# Fitting a nanobody to a Verrucomicrobiota phosphoesterase

The surface this nanobody covers runs from a helix across neighbouring strands and loops of its target, a phosphoesterase from Verrucomicrobiota. Leucines, valines and a proline form nonpolar patches there, with acidic side chains scattered around them. Every structure and binding outcome described here is computed rather than measured.

The target sequence: MKIGLISDTHGFLDPRVAEIFAGVDHILHAGDVGPHSLLLELEAIAPVTAVLGNTDMGIELKLTEVVELDGKKFLIHHIVDPYALSDELKKQVRFAKPDVIIYGHTHKKFYGRSNGVVYLNPGYSGRPKHAQERTVAILDTATPELTVEFFNL

The starting nanobody: QVQLQESGGGLVQAGGSLRLSCTYSGQTSGIYRLGWFRQAPGKERETVATITRIAGRTQYADAVKGRFTISRDNAKDTVYLEMNSLKPEDTAVYYCASISGRSSGRRYTNWGQGTQVTVSS

Here is the predicted structure of the unmutated complex.
């Protein structure tokens, strides 16, 4: 199963996203979406799971989503520090026992493991701005060791 | 598992209105799409309207376009069907259903018990 990972679109969906995510089975958006119409554009590519980010207004999204894809459990939450989970997020992780945490907010791509959990931030994907790297990711669940590829926009 | 519960059915005069509600619970984060379906006596069950949980993309059967509106409230885990300008032909048992993952509407896997809607002339 191939999963498109995107975050921090801030109301701009880069036209390359449809090409990069062509053929993915699911899309996870880690928050700071912008207008709800951006979610409609993503749903034209594949089924979407999305969470509310700190800049989102007037969108009917939850702060956290927990979804199982290809036998792997994903927790999606916008603001995460892989090295210092908040008390609320610690409770959610203990209850859900996710294999992977997808997050955003920092505008920096990240892939790492902490305490048996994979942490993934696909990075910033909004409008180009000075000195800001822009990325999305594809995660492949076909092997037990999840493989991730980041794509520059 | 996802559990679904319909409410709001009843008897109404032609030209009248009803609002159906469907609350869902359980593993709701996995729900991709929700829908309203109906089955009249002696007929096959048919799609009335569908909505995606996250983006709210809607689809309607031709017979209900302009008269029925599907909506959802993700804070309450509820999907609605507003039915206006009701006709005797709308008489049926109405079912709420959900699908998880990419099964393109062919396999709604979770179903409610149904609620009767009767439209008299």
């Amino acid at each position: 199963m191939k999963i498109g990972l995107i975050s921090d679109t801030h109301g701009f969906l880069d036209p390359r996203v449809a090409e990069i995510f062509a053929g993915v089975d699911h899309i996870l958006h880690a928050g700071d979406v912008g207008p709800h119409s951006l979610l409609l554009e993503l749903e034209a590519i594949a089924p979407v799971t999305a969470v509310l980010g700190n800049t989102d207004m007037g969108i009917e999204l939850k702060l956290t989503e927990v979804v199982e894809l290809d036998g792997k459990k994903f927790l999606i939450h916008h603001i995460v520090d892989p090295y210092a989970l908040s008390d609320e997020l610690k409770k959610q992780v203990r209850f859900a026992k996710p294999d992977v945490i997808i997050y955003g907010h920092t505008h920096k791509k990240f892939y790492g493991r902490s305490n048996g959990v994979v942490y993934l931030n696909p990075g910033y994907s909004g409008r180009p701005k000075h000195a800001q790297e822009r990325t999305v990711a594809i995660l492949d669940t076909a092997t037990p060791e999840l493989t991730v590829e980041f794509f520059n926009l | 598992q996802v559990q679904l519960q319909e409410s709001g059915g009843g008897l109404v005069q032609a030209g009248g209105s009803l609002r159906l509600s469907c609350t869902y619970s359980g593993q709701t984060s996995g729900i991709y799409r929700l829908g309203w379906f109906r089955q009249a006596p002696g007929k096959e069950r048919e799609t009335v309207a569908t909505i995606t949980r996250i983006a709210g993309r809607t689809q309607y059967a031709d017979a209900v376009k302009g008269r029925f509106t599907i909506s959802r409230d993700n804070a309450k885990d509820t999907v609605y069907l507003e039915m206006n300008s009701l006709k005797p032909e709308d008489t049926a048992v109405y079912y709420c259903a959900s699908i998880s993952g990419r099964s393109s509407g062919r396999r709604y896997t979770n179903w409610g018990q149904g609620t009767q809607v009767t439209v008299s002339s």

Residues are numbered sequentially along each chain, not by an antibody scheme. Each candidate carries one or more swaps in the binding loops, CDR1 to CDR3, and is compared with the reference, the best design so far.

## 1. T52N

The binder's T52, in CDR2, rests against E43 on the target helix and hydrogen-bonds to it. If we make T52N, do we lose affinity?

Yes, predicted affinity falls, and no reliable binding position emerges. Asparagine can also form hydrogen bonds, but it may lack the shape that lets threonine bond and pack at once.

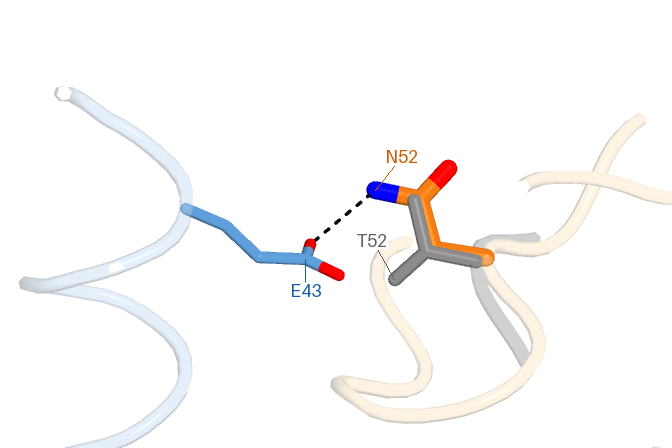
T52N beside target E43, with the old side chain in gray, the new one in orange and the target in blue. The close-ups each come from a single predicted structure, whose polar contacts are dashed; some don't hold up in repeat predictions, and the text doesn't count them.

## 2. I54V and T58P

In CDR2, I54 nestles among the target's L39, V48 and L61, while T58 has no lasting contact. Is a candidate with I54V and T58P worth pursuing?

No, it is predicted to bind worse, and its placement is uncertain. Valine may underfill the hydrophobic patch, or proline may distort the loop; we cannot separate the two.

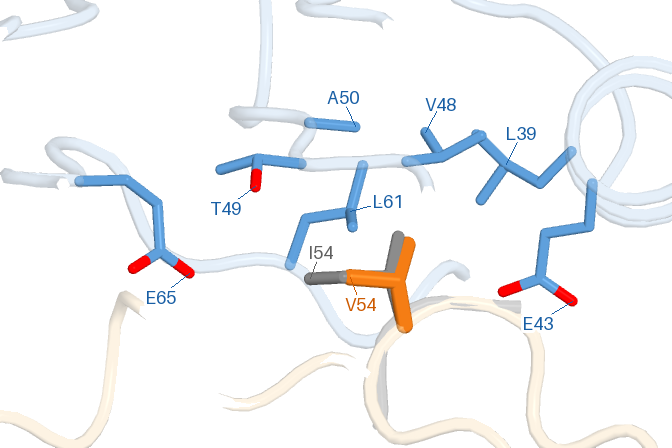
I54V among target residues including L39, V48 and L61.

## 3. T52R

The binder's T52 still bonds to the target's acidic E43. Does T52R, which brings a positive charge, improve recognition?

No, modelled recognition worsens, with no dependable arrangement of the complex. Since asparagine also fares poorly, this spot probably suits threonine's compact shape more than a bigger polar group, even one of complementary charge.

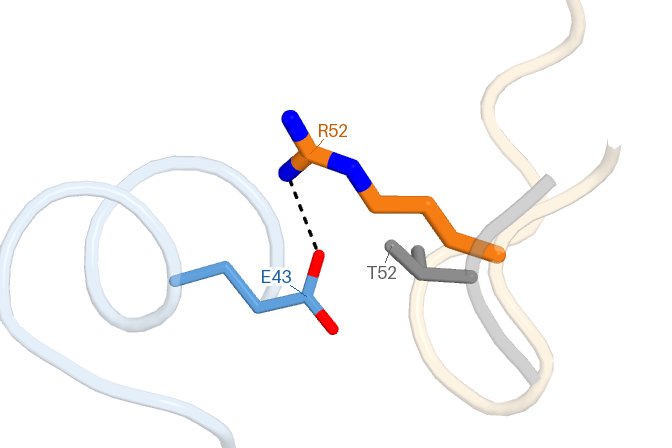
T52R next to target E43.

## 4. G30F

G30, in CDR1, only grazes V67 on a target strand. Compare G30F with the reference: which binds more tightly?

The reference does, by prediction. The candidate cannot be placed with confidence, perhaps because the ring needs more room than the loop has here.

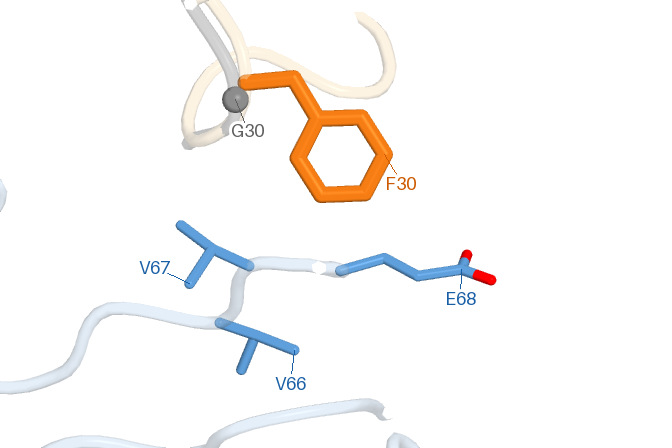
G30F alongside target V66, V67 and E68.

## 5. Y32M, R57V and R102V

Y32 in CDR1 and R102 in CDR3 both lean on target P47, and R102 also bonds to the target's V24 backbone and pairs with its D25. R57 in CDR2 holds target L40 and forms a salt bridge with E43. Do Y32M, R57V and R102V together cost affinity?

Yes, computed affinity drops, and the binding geometry is unresolved. Valines cannot reproduce the arginines' polar bonds, though losing the aromatic ring could matter too.

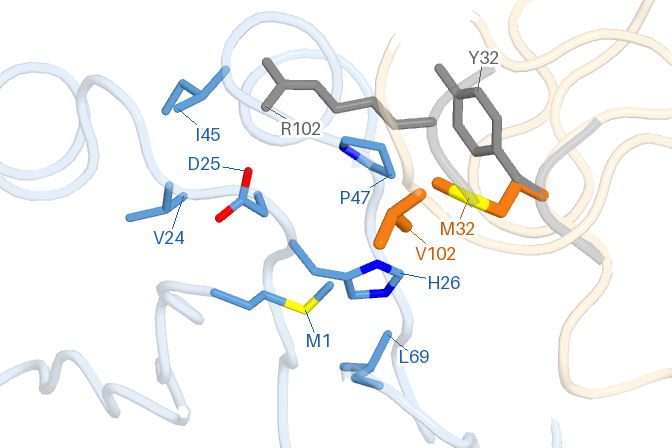
R102V and Y32M, laid onto the earlier design's pose, near target V24, D25 and P47.

## 6. R53K and I54H

In CDR2, R53 forms a salt bridge with target E65 while lying near the like-charged K62, and I54 covers the hydrophobic patch. Is the R53K and I54H candidate worth taking further?

No, it is expected to bind less well, and no trustworthy complex appears. Lysine preserves the charge, so polar histidine on a greasy surface is the likelier cause, although neither swap is tested alone.

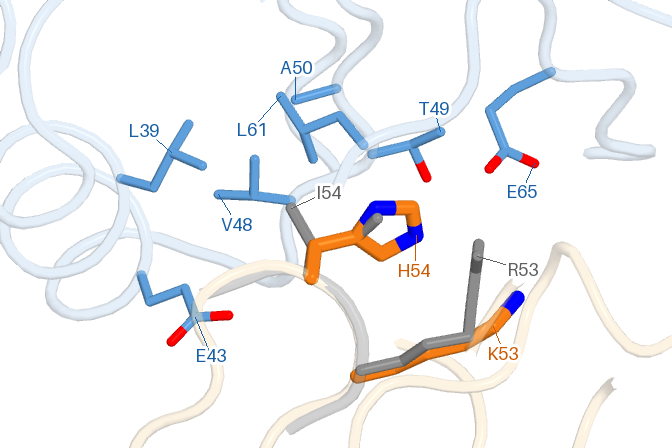
I54H and R53K with target L39, V48, L61 and E65.

## 7. S29G

S29, in CDR1, hydrogen-bonds to E65 on a target strand. Does S29G confer better recognition?

Yes, predicted recognition improves greatly, and this candidate becomes the reference. G29 bonds through its backbone to target T49. Elsewhere, the binder's R102 gains a bond to the target's I45 backbone and contact with A46, while the salt bridges from binder R57 to E43 and binder R102 to D25 disappear. Glycine's flexibility plausibly lets the loop, and with it the whole interface, settle differently.

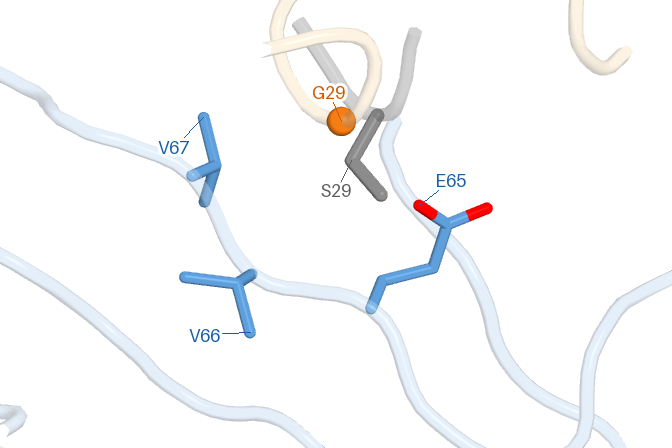
S29G near target E65, V66 and V67.

## 8. Y32F and A55W

The binder's Y32 now lies against target E43 and P47. A55, in CDR2, tucks against the target helix at L39, L40 and E43, with backbone bonds to H36 and E43. Which binds more tightly, the reference or a candidate with Y32F and A55W?

The reference, by a wide predicted margin. The candidate finds no convincing position. Phenylalanine removes only a hydroxyl, so we might suspect tryptophan of crowding the helix, but the pair does not prove it.

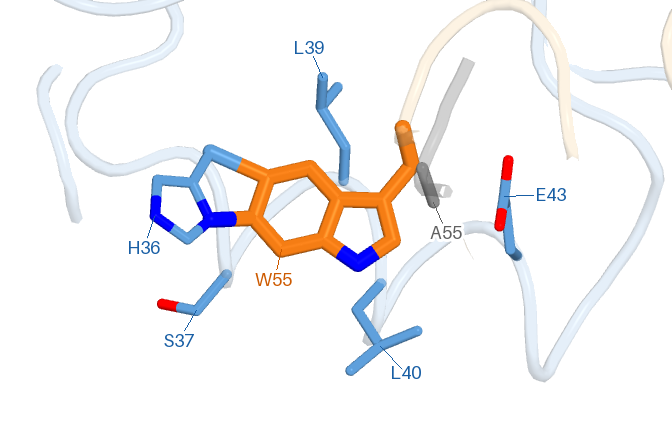
A55W at target H36, L39, L40 and E43.

## 9. G30M and I54V

The binder's G30 brushes target V66 and V67, and its I54 spans target L39, V48 and L61. If we make G30M and I54V, do we lose affinity?

Yes, modelled affinity falls sharply. M30 lies along target V67, E68 and L69, but V54 no longer reaches L61, and binder R102 leaves target A46. Added contact need not mean a better fit: methionine may displace the loop, or valine may leave a gap.

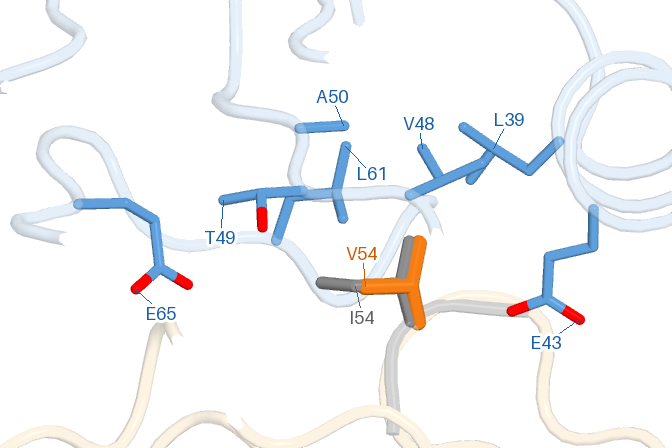
I54V facing target L39, V48 and L61.

## 10. Q27Y and R102L

Q27, in CDR1, hydrogen-bonds to target E68. The binder's R102 bonds to the target backbone at V24 and I45 and stretches over A46 and P47. Is Q27Y with R102L worth pursuing for binding?

No, the prediction is weaker binding. Y27 meets target V67 and bonds to the E68 backbone, but L102 merely skims target M1, and binder G29 loses its bond to T49. The lost backbone bonds probably outweigh what tyrosine adds.

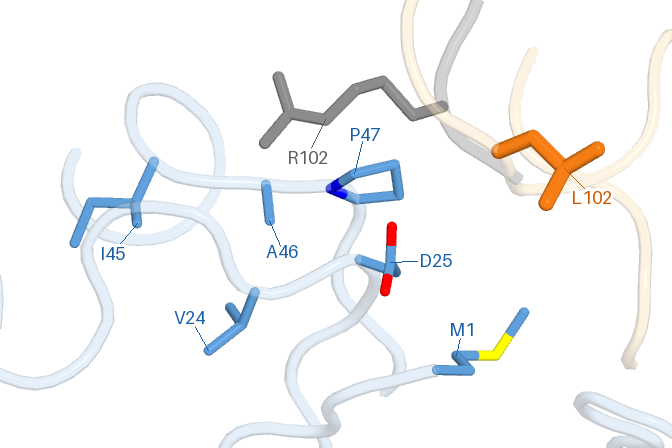
R102L near target M1, V24, I45 and P47.

## 11. G29A

The binder's G29 reaches target T49 through a backbone hydrogen bond. Does G29A, which adds a methyl group, improve recognition?

No, computed recognition becomes much worse, with no well-defined binding mode. Both serine and alanine trail glycine badly, which suggests that the loop needs either a backbone bend or a close approach that a side chain hinders.

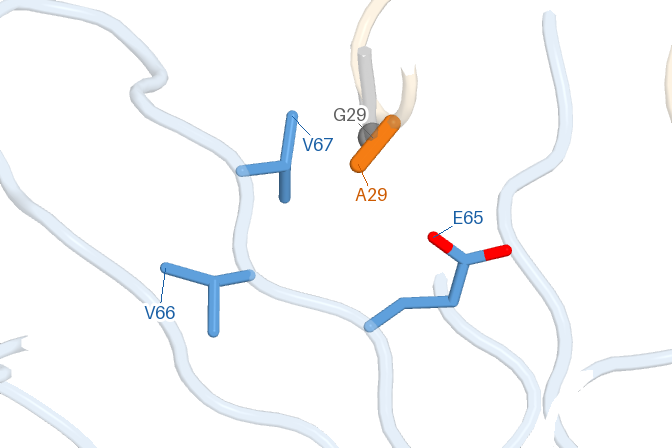
G29A beside target E65, V66 and V67.

## 12. I54A and R102L

The binder's I54 sits on target L39, V48 and L61, while its R102 bonds to the target's V24 and I45 backbones. Set I54A with R102L against the reference: which holds more tightly?

The reference is predicted to. A54 retains only target V48, L102 hardly reaches target M1, and binder A55 loses its bond to H36. New packing by binder R57 on L40 and binder S103 on M1 apparently cannot compensate, and either swap could be responsible.

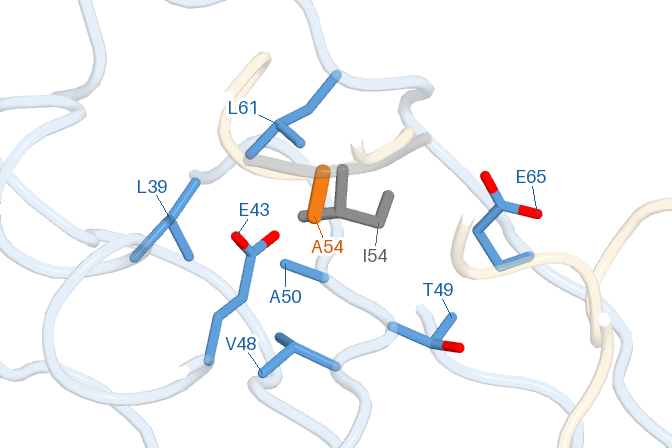
I54A opposite target L39, V48 and L61.

## 13. Q27N and G30A

In CDR1, Q27 bonds to target E68, and G30 lightly touches target V66 and V67. If we make Q27N and G30A, do we give up affinity?

No, we gain predicted affinity, and both swaps enter the reference. N27 rests on target E68 and bonds to its backbone, A30 grazes target H26, V67, E68 and L69, and binder R57 regains packing against L40. The shorter amide may fit the strand better, and a methyl may be tolerated where bulk is not, but the credit belongs to the pair.

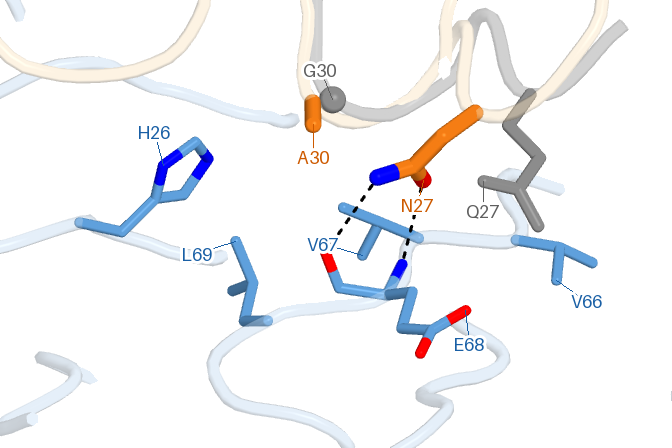
Q27N and G30A with target H26, V67, E68 and L69.

## 14. I54F, R57F and R102I

The binder's I54 now contacts target T49 as well as L39, V48 and L61. Its R57 lies on target L40, and its R102 keeps the backbone bonds to V24 and I45. Does a candidate with I54F, R57F and R102I merit pursuit?

No, it is modelled to bind far worse. F54 trades target L39 and L61 for A50 and E65, F57 stays on L40, and I102 shifts to target M1 and L69 without the hydrogen bonds. Nonpolar contact alone seems a poor substitute for matching shape and polar bonds.

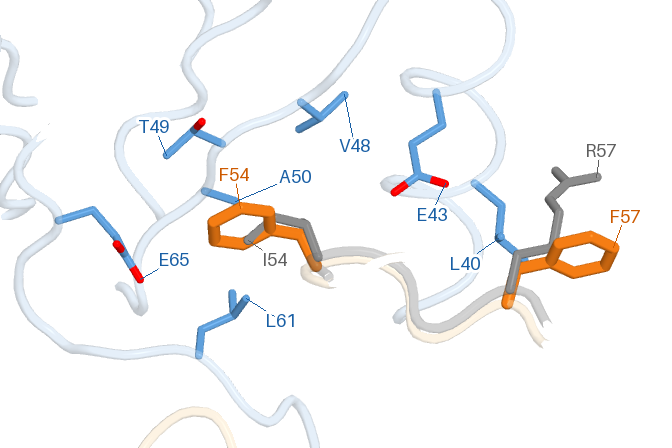
I54F and R57F among target L40, V48, A50 and E65.

## 15. Y32F, S103D and R107P

The binder's Y32 presses on target E43 and P47, while S103 and R107, in CDR3, make no consistent contact. Do Y32F, S103D and R107P improve recognition?

Yes, predicted recognition improves, and all three are kept. F32 has the same partners as tyrosine, and neither D103 nor P107 steadily touches the target, so the contacts do not explain the gain.

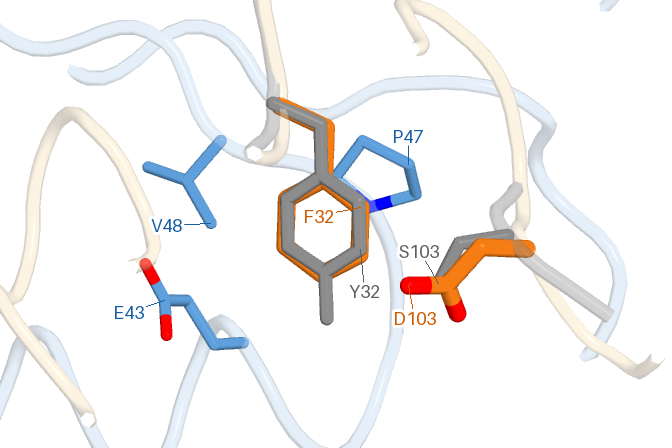
Y32F and S103D with target E43, P47 and V48.

## What this surface asks of a binder

The best design carries Q27N, S29G, G30A, Y32F, S103D and R107P. It is predicted to bind far better than the starting nanobody, with a confidently modelled interface.

Its sequence: QVQLQESGGGLVQAGGSLRLSCTYSGNTGAIFRLGWFRQAPGKERETVATITRIAGRTQYADAVKGRFTISRDNAKDTVYLEMNSLKPEDTAVYYCASISGRDSGRPYTNWGQGTQVTVSS

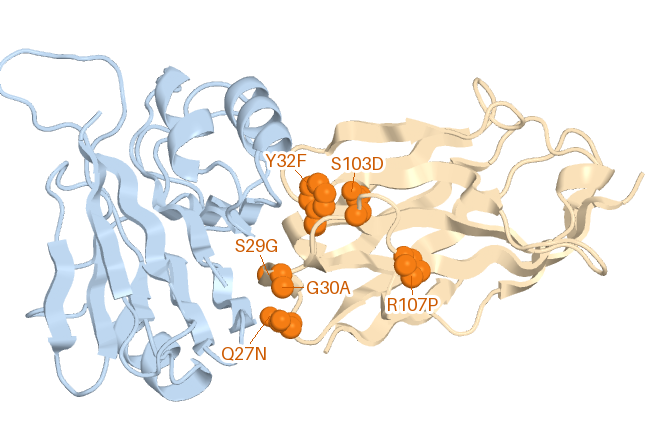
The whole final complex, with the target in pale blue, the binder in pale orange and side chains that differ from the start as orange spheres.

In CDR1, the predictions most clearly favor glycine at 29, its backbone bonded to target T49. They also favor asparagine at 27 paired with a small alanine at 30, and are compatible with either tyrosine or phenylalanine at 32, over target E43 and P47.

In CDR2, they favor compact residues against the helix: threonine at 52 for target E43 and, less certainly, alanine at 55. Isoleucine at 54 spans the target's L39, V48 and L61, while arginine at 102, in CDR3, reaches the target backbone at V24 and I45. Every candidate replacing either fares worse, though always with other swaps present. Salt bridges from binder R53, R72 and D77 to target E65, E60 and K62, respectively, complete the modelled interface, but their individual worth is untested.

The predictions argue against a side chain at binder position 29, bulk at 30, 52 or 55, a different shape at 54, and a nonpolar replacement at 102. On this acidic surface, they favor close fit and backbone hydrogen bonds over simply adding positive charge or hydrophobic bulk.